# A minibinder against a bacterial YegS/DAGK domain

A phenylalanine on a loop of the target offers a binder two things: a ring to lean against and a backbone to hydrogen-bond with. It belongs to a bacterial YegS/DAGK C-terminal domain-containing protein, and our 71-residue minibinder meets it with helices 1 and 3.

The target: MNLNKGDSWGSATSLPADGLVVQSNEDLFKQINAYKRNEKTLPVFGLLGGDLWRTLGGRSDRSRLHKEGAAGVNVDLGCILLDGKIFWFSSHVLIGKKFFGEMILISNVAYYGKMNVAPKAHPGDGRLDVLKIDLNFGQKLKALRRAASGTHVPHPGIRYERVKAEQFDLPKNSCVRIDGQKVGNFSNVSFRIEEQALKVIV

The starting binder: MSREEREVLARLERELSEIFFDFLEGRDVTRRSRRFLRELRRLAREFPDSPEVRKRARDDIKLVRVILKFQ

Computed backbone of the complex, before any changes:
Amino acid sequence: MNLNKGDSWGSATSLPADGLVVQSNEDLFKQINAYKRNEKTLPVFGLLGGDLWRTLGGRSDRSRLHKEGAAGVNVDLGCILLDGKIFWFSSHVLIGKKFFGEMILISNVAYYGKMNVAPKAHPGDGRLDVLKIDLNFGQKLKALRRAASGTHVPHPGIRYERVKAEQFDLPKNSCVRIDGQKVGNFSNVSFRIEEQALKVIV
Amino acid sequence: MSREEREVLARLERELSEIFFDFLEGRDVTRRSRRFLRELRRLAREFPDSPEVRKRARDDIKLVRVILKFQ
């Protein structure tokens, strides 16, 4: 995904000396939640992998993070309450019991792994993309085949919304994954965007 | 539908779901998927008196083959 050229999006900079380098969704998730739970100011993160990195068009060369000309980007962060437990996410929340059930994707980014699952999602537009996916087997198979290019939407079995906040109930003990991390089973979801809450270098 | 059929279908759904979510999370599912594909092919040809299990096995083969193409 490329940034909008008409916006004041990002600037050439380098990773500060007290910045942290992360290489995966898991690393970033753990760091963000640790800082937030301790009410500490988030550091600047240099990205070398993960879905936010992929969405921002990041490169794998670590040395470029320390050179002038790396892209410094302010991005939105998701904040989610699951049965009263708070988490922060940089990339996505996936709620699903099994392949043969409803799935809900709440996404800050376009990618889930190598698949462009939320092609309209942008981590700088102050919105979270919510896809409520109620497809039969054949429809899910077609969607999976098209997800590499993001051409699986629109579809009548995929309800697609762009919101700043939402709250809803889930079937009891629905499995929830945040930034690829299974965080448990829950019955109530409340989430909101935290605009421009995270600065990253890509 | 018999108890045996329900148990087979539940096992197939569990294995398919585990492969699918591991795949979404970027894990290498090649070996597990190929093993599951062998079981599915056997069920699609050889499970007597259950069109439902055979149909499910054929459908799951299609999905697992798509997952393998991403690997």

That phenylalanine is Phe99. As we go, residues numbered up to 71 are the binder's, and higher numbers are the target's. All structures and binding effects here are computed, with nothing measured. Each candidate is built on, and compared with, the best design so far, which we call the template.

## Across both helices

We begin with p.Glu25Asp/p.Leu63Ile. On helix 1, Glu25 forms a salt bridge with Arg177; on helix 3, Leu63 rests against Phe99, Phe137 and Leu141. Predicted affinity increases, and this becomes the template. Asp25 keeps the bridge and adds Gly180, while Ile63 adds Leu144. Both may fit more snugly, though we cannot divide the credit.

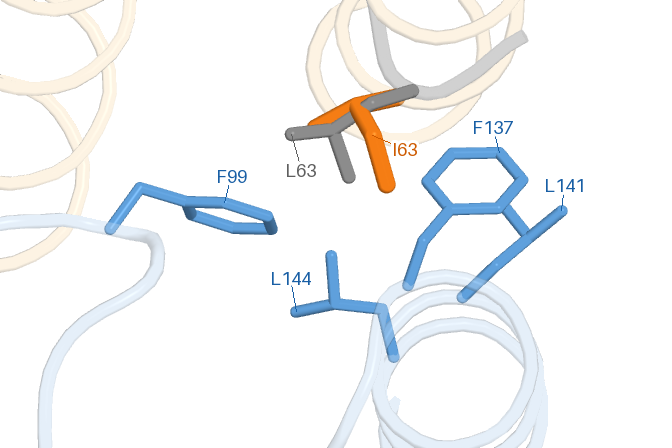
The edit p.Leu63Ile beside Phe99, Phe137, Leu141 and Leu144, with the old side chain gray, the new one orange and target residues blue. Only one of the repeated predictions is pictured each time, with dashes for its possible hydrogen bonds; only those that persist from model to model count as bonds in the text.

Now take p.Phe20Met/p.Arg56Gln. Phe20 lies against Phe99, Met103 and Leu144, whereas Arg56 only grazes Phe100. This candidate ranks far lower. Met20 misses Met103, and neighboring helix 1 contacts fall away. Gln56 still just grazes Phe100, so the likelier cause is trading a broad ring for a flexible chain.

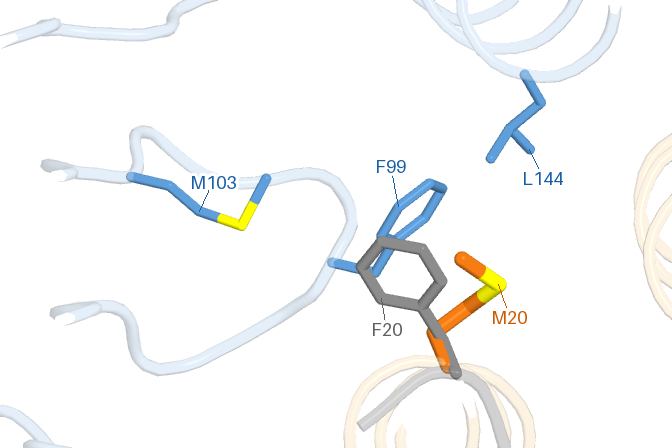
The edit p.Phe20Met with Phe99, Met103 and Leu144.

## Helix 1 and the Phe99 loop

With p.Glu13Lys we reverse a charge that just brushes Lys98. Predicted affinity is essentially unchanged, and the template stays. Lys13 finds no lasting partner, suggesting that this edge position contributes little here.

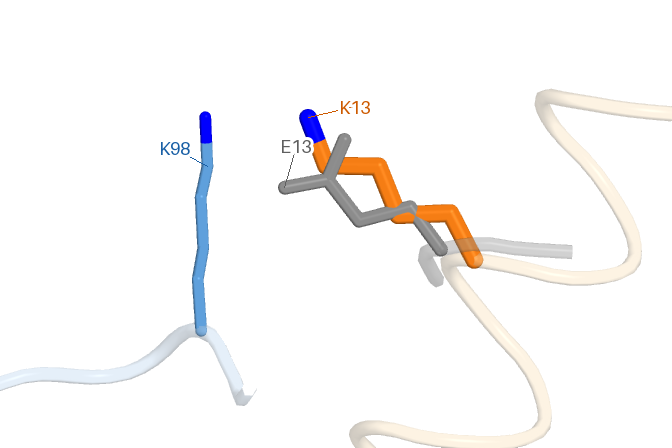
The edit p.Glu13Lys near Lys98.

Consider p.Ser17Asp/p.Phe21Tyr. Ser17 touches Lys98 and hydrogen-bonds to the Phe99 backbone; Phe21 sits among Leu94, Gly96, Lys97, Lys98, Met103 and Arg177. The candidate ranks about level and is not adopted. Asp17 preserves serine's contacts, while Tyr21 loses Met103 but hydrogen-bonds to the Gly96 backbone. Keeping the ring probably preserves most of the fit.

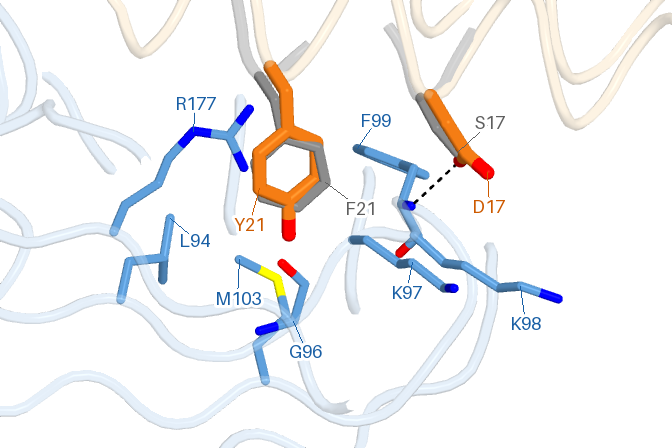
The edits p.Ser17Asp/p.Phe21Tyr with Leu94, Gly96, Lys97, Lys98, Phe99, Met103 and Arg177.

In p.Glu13Asp/p.Leu16Tyr/p.Phe20Tyr, we change the glutamate near Lys98, a leucine against Phe99 and Phe100, and the ring against Phe99, Met103 and Leu144. By the model, binding is far less likely. No reliable complex emerges, so we can only guess that the tyrosines crowd an oily surface or bury their hydroxyls unpaired.

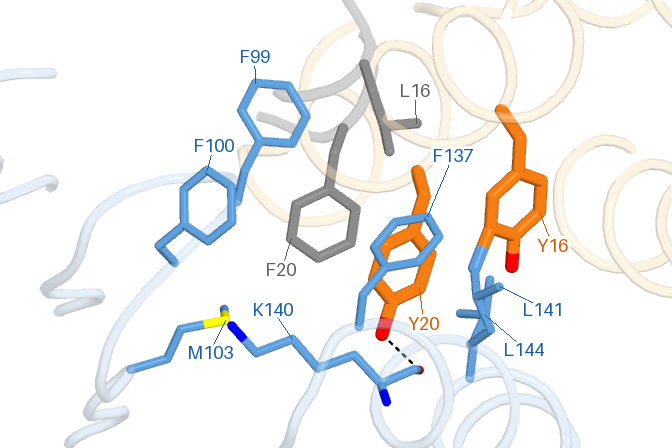
The edits p.Leu16Tyr/p.Phe20Tyr with target residues including Phe99, Phe100, Met103 and Leu144.

## From Arg177 to the target's helical face

Next is p.Asp25Ile/p.Asp59Gly/p.Phe70Tyr. Asp25 pairs with Arg177, Asp59 touches Phe137, and Phe70 contacts Met115, Ala148 and Lys114, with a backbone hydrogen bond to that lysine. The combination is expected to hurt badly, and its placement is uncertain. A lost salt bridge, a helix-loosening glycine or the added hydroxyl could each be responsible.

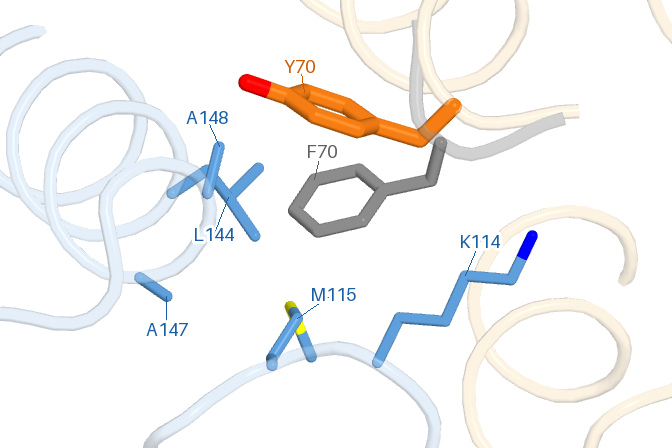
The edit p.Phe70Tyr, laid onto the template's pose, near Lys114, Met115, Leu144 and Ala148.

The candidate p.Glu13Gln/p.Phe20Met/p.Lys62Glu alters the marginal Lys98 contact, the ring beside Phe99 and Met103, and a lysine lying along Phe137 and Leu141. Predicted affinity decreases sharply. Glu62 gains a salt bridge with Arg145 but leaves Phe137, and Met20 retains only Leu144. Methionine at 20 is again a suspect, though it never appears alone.

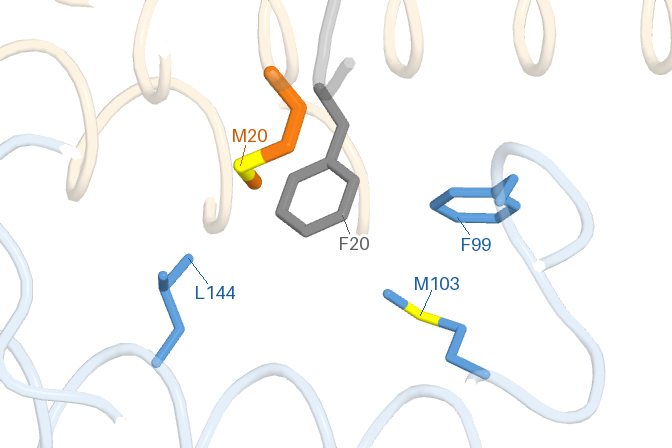
The edit p.Phe20Met with Phe99, Met103 and Leu144.

What about p.Phe21Leu/p.Val66Glu? Phe21 spans Leu94, the loop around Lys98, Met103 and Arg177, and Val66 meets Leu144 and Arg145. The pair ranks much lower. Leu21 reaches only Arg177, while Glu66 forms a salt bridge with Arg145 but loses Leu144. A charge pair apparently cannot repay that much nonpolar contact.

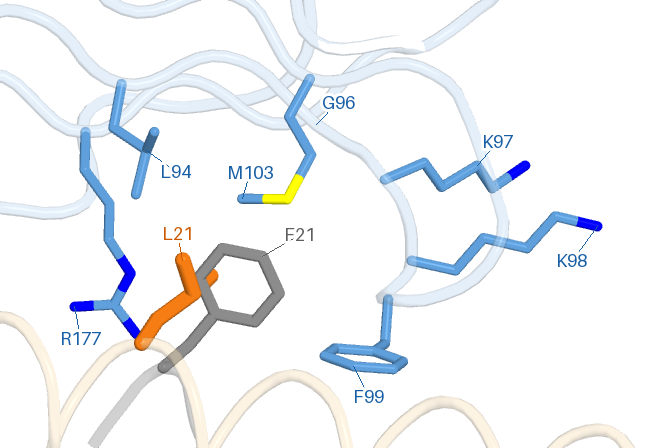
The edit p.Phe21Leu with Leu94, the Gly96–Phe99 stretch, Met103 and Arg177.

## Around Tyr112 and Met115

The single edit p.Leu24Ala trims a helix 1 side chain touching Tyr112 and Met115. It is expected to help, and Ala24 joins the template. Alanine keeps Tyr112 and releases Met115, which Phe20 now reaches. The smaller residue plausibly lets that ring settle closer.

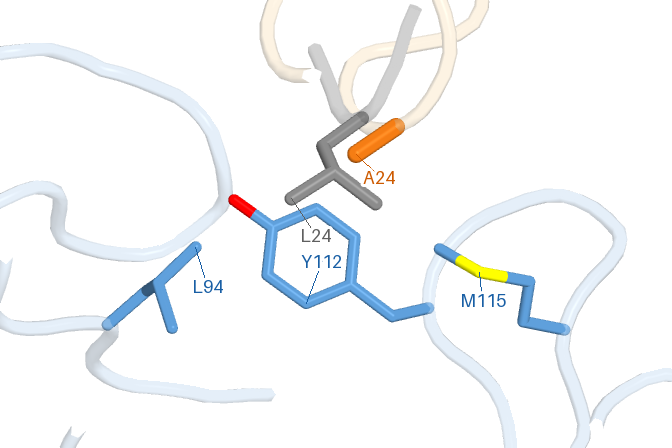
The edit p.Leu24Ala with Leu94, Tyr112 and Met115.

Now p.Phe23Leu/p.Ile63Tyr/p.Phe70Val. Both phenylalanines touch Met115, Phe70 also meets Lys114 and Ala148, and Ile63 sits against Phe99, Phe137 and Leu141. The model finds this candidate much less likely to bind. Tyr63 adds Phe100 and hydrogen bonds to the Phe137 and Leu141 backbones, but Leu23, Val70 and Phe20 all miss Met115. Uncovering that methionine may outweigh the new bonds.

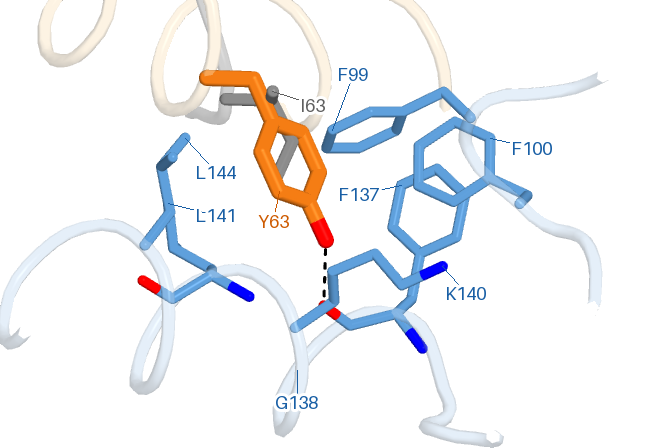
The edit p.Ile63Tyr with target residues including Phe99, Phe100, Phe137 and Leu141.

## The patch between Leu94 and Arg177

With p.Phe21Gln alone, we replace the ring that touches Leu94, Lys97, Lys98 and Arg177. Predicted affinity falls steeply, and the model cannot place the binder convincingly. A flat ring presumably covers the leucine and the carbon stems of those basic residues in a way a flexible amide cannot.

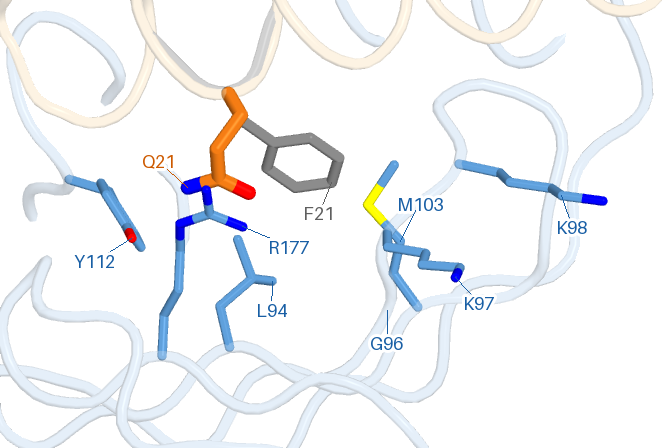
The edit p.Phe21Gln, laid onto the template's pose, near Leu94, Lys97, Lys98 and Arg177.

In p.Phe21Glu/p.Val66Thr, that same ring becomes an acid, and the valine against Leu144 and Arg145 turns polar. The result ranks far lower, without a dependable binding arrangement. Despite its positive neighbors, position 21 seems to need aromatic surface, although Thr66 may share the blame.

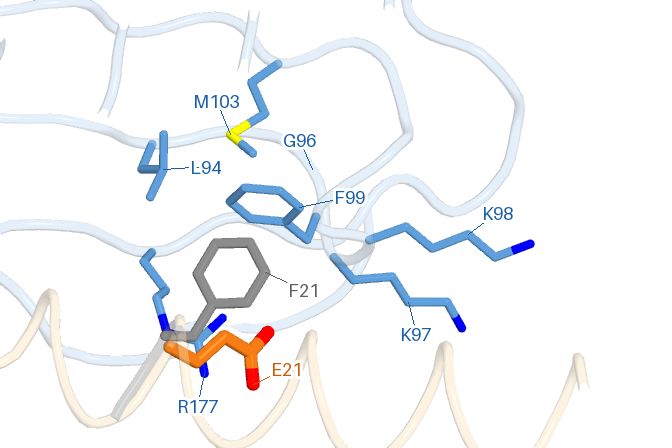
The edit p.Phe21Glu, laid onto the template's pose, near Leu94, Lys97, Lys98 and Arg177.

Take p.Phe21Tyr/p.Ala24Val, enlarging both the ring by Leu94 and the alanine against Tyr112. Predicted affinity decreases. Tyr21 keeps its neighbors and adds Gly96. Val24 touches Met115, while Phe20 loses it and Phe70 loses its bond to Lys114. Since Tyr21 appeared in a neutral candidate earlier, crowding by valine is the likelier explanation.

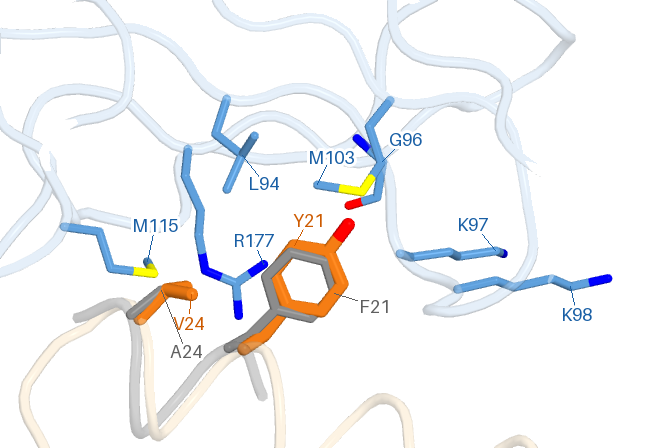
The edits p.Phe21Tyr/p.Ala24Val with target residues including Leu94, Gly96, Lys98, Met115 and Arg177.

Then p.Ala24Asp puts a charge where a methyl group meets Tyr112. This is expected to hurt severely, and no trustworthy complex is modelled. The carboxylate would probably have to shed water in a tight, mostly nonpolar spot.

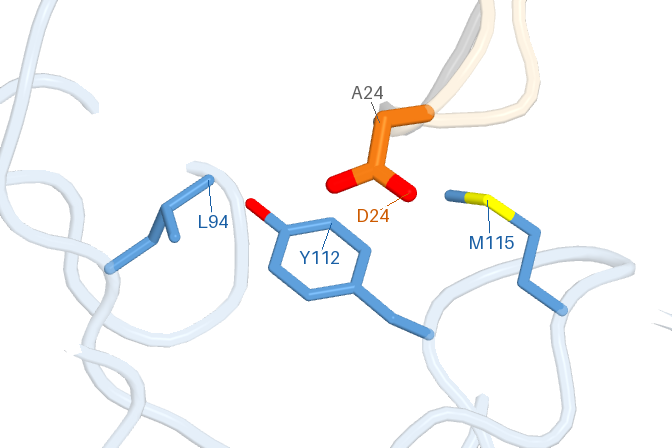
The edit p.Ala24Asp, laid onto the template's pose, near Leu94, Tyr112 and Met115.

## Helix 3 and the periphery

We turn to p.Arg56Ala/p.Asp59Glu/p.Gln71Met. Arg56 skims Phe100, Asp59 touches Phe137, and the terminal Gln71 skims Lys114. The candidate ranks higher, and all three edits enter the template. Ala56 makes no lasting contact, and the other two keep their partners. Elsewhere, Glu13 gains a salt bridge with Lys98, and Phe70 reaches Leu144. The local contacts explain little; alanine and glutamate may help by favoring a helix.

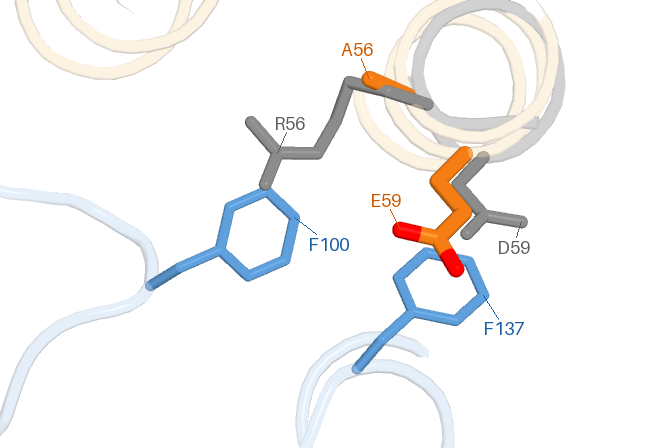
The edits p.Arg56Ala/p.Asp59Glu with Phe100 and Phe137.

In p.Ala24Leu/p.Glu59Asp/p.Phe70Met, we restore the original residues facing Tyr112 and Phe137, and replace the ring against Lys114, Met115, Leu144 and Ala148. By the model, binding is less likely. Leu24 and Asp59 keep those partners, but Met70 loses Lys114, Phe20 loses Met115, and the Glu13 bridge disappears. Crowding at 24 would fit, though any of these edits could contribute.

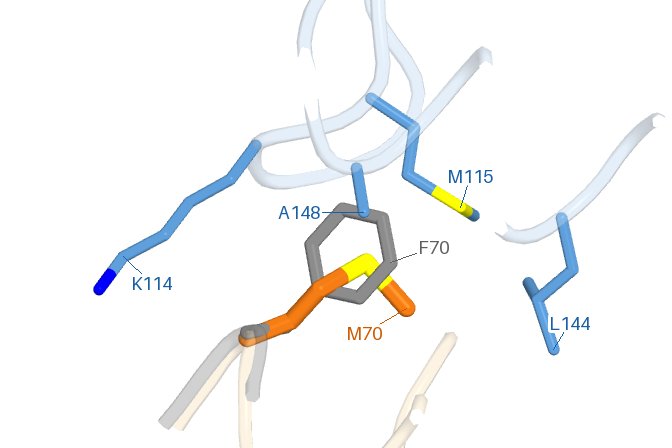
The edit p.Phe70Met with Lys114, Met115, Leu144 and Ala148.

Consider p.Glu7Arg/p.Asp60Asn. Glu7 has no regular target partner, and Asp60 only brushes Phe100. The ranking hardly moves, so the template stays. Neither new residue engages the target steadily, as we might expect outside the main interface.

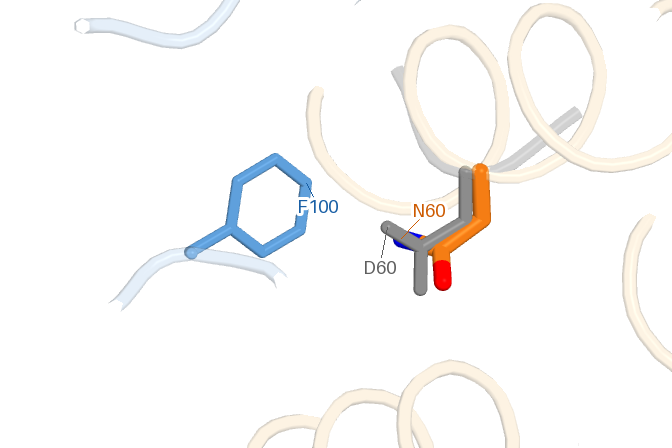
The edit p.Asp60Asn near Phe100.

## What the target asks for

The best design carries p.Leu24Ala/p.Glu25Asp/p.Arg56Ala/p.Asp59Glu/p.Leu63Ile/p.Gln71Met. It ranks far above the start, with a confidently predicted interface.

Its sequence: MSREEREVLARLERELSEIFFDFADGRDVTRRSRRFLRELRRLAREFPDSPEVRKAAREDIKIVRVILKFM

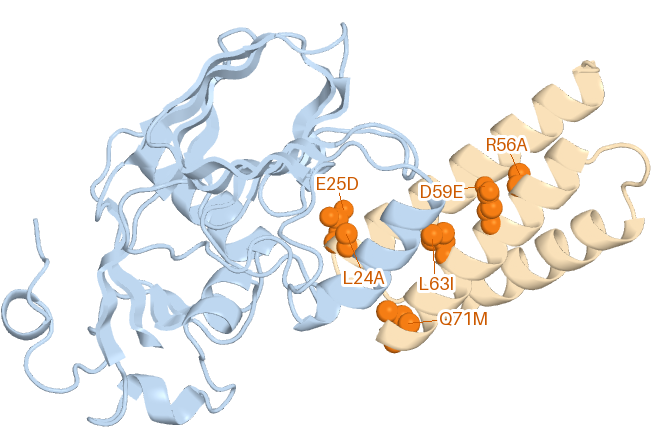
The final complex, with the target pale blue, the binder pale orange and side chains that differ from the start as orange spheres.

The predictions favor a nonpolar core with aromatic anchors: Phe20 against Phe99, Met103 and Met115, a ring at 21 between Leu94 and Arg177, and Phe23 and Phe70 covering Met115. The evidence is most direct at 21, since the others change only in combination. Position 24 does best small and uncharged, as alanine.

The favored design also sets aliphatic Leu16, Ile63 and Val66 against the surface running from Phe99 to Leu144. Around them, Ser17 bonds to the Phe99 backbone, Asp25 pairs with Arg177, and Glu59 and Lys62 flank Phe137. Positions 7, 13 and 60 appear tolerant.

What the predictions disfavor is removing those rings, adding bulk or charge at 24, and giving up nonpolar contact for a new salt bridge or hydrogen bond.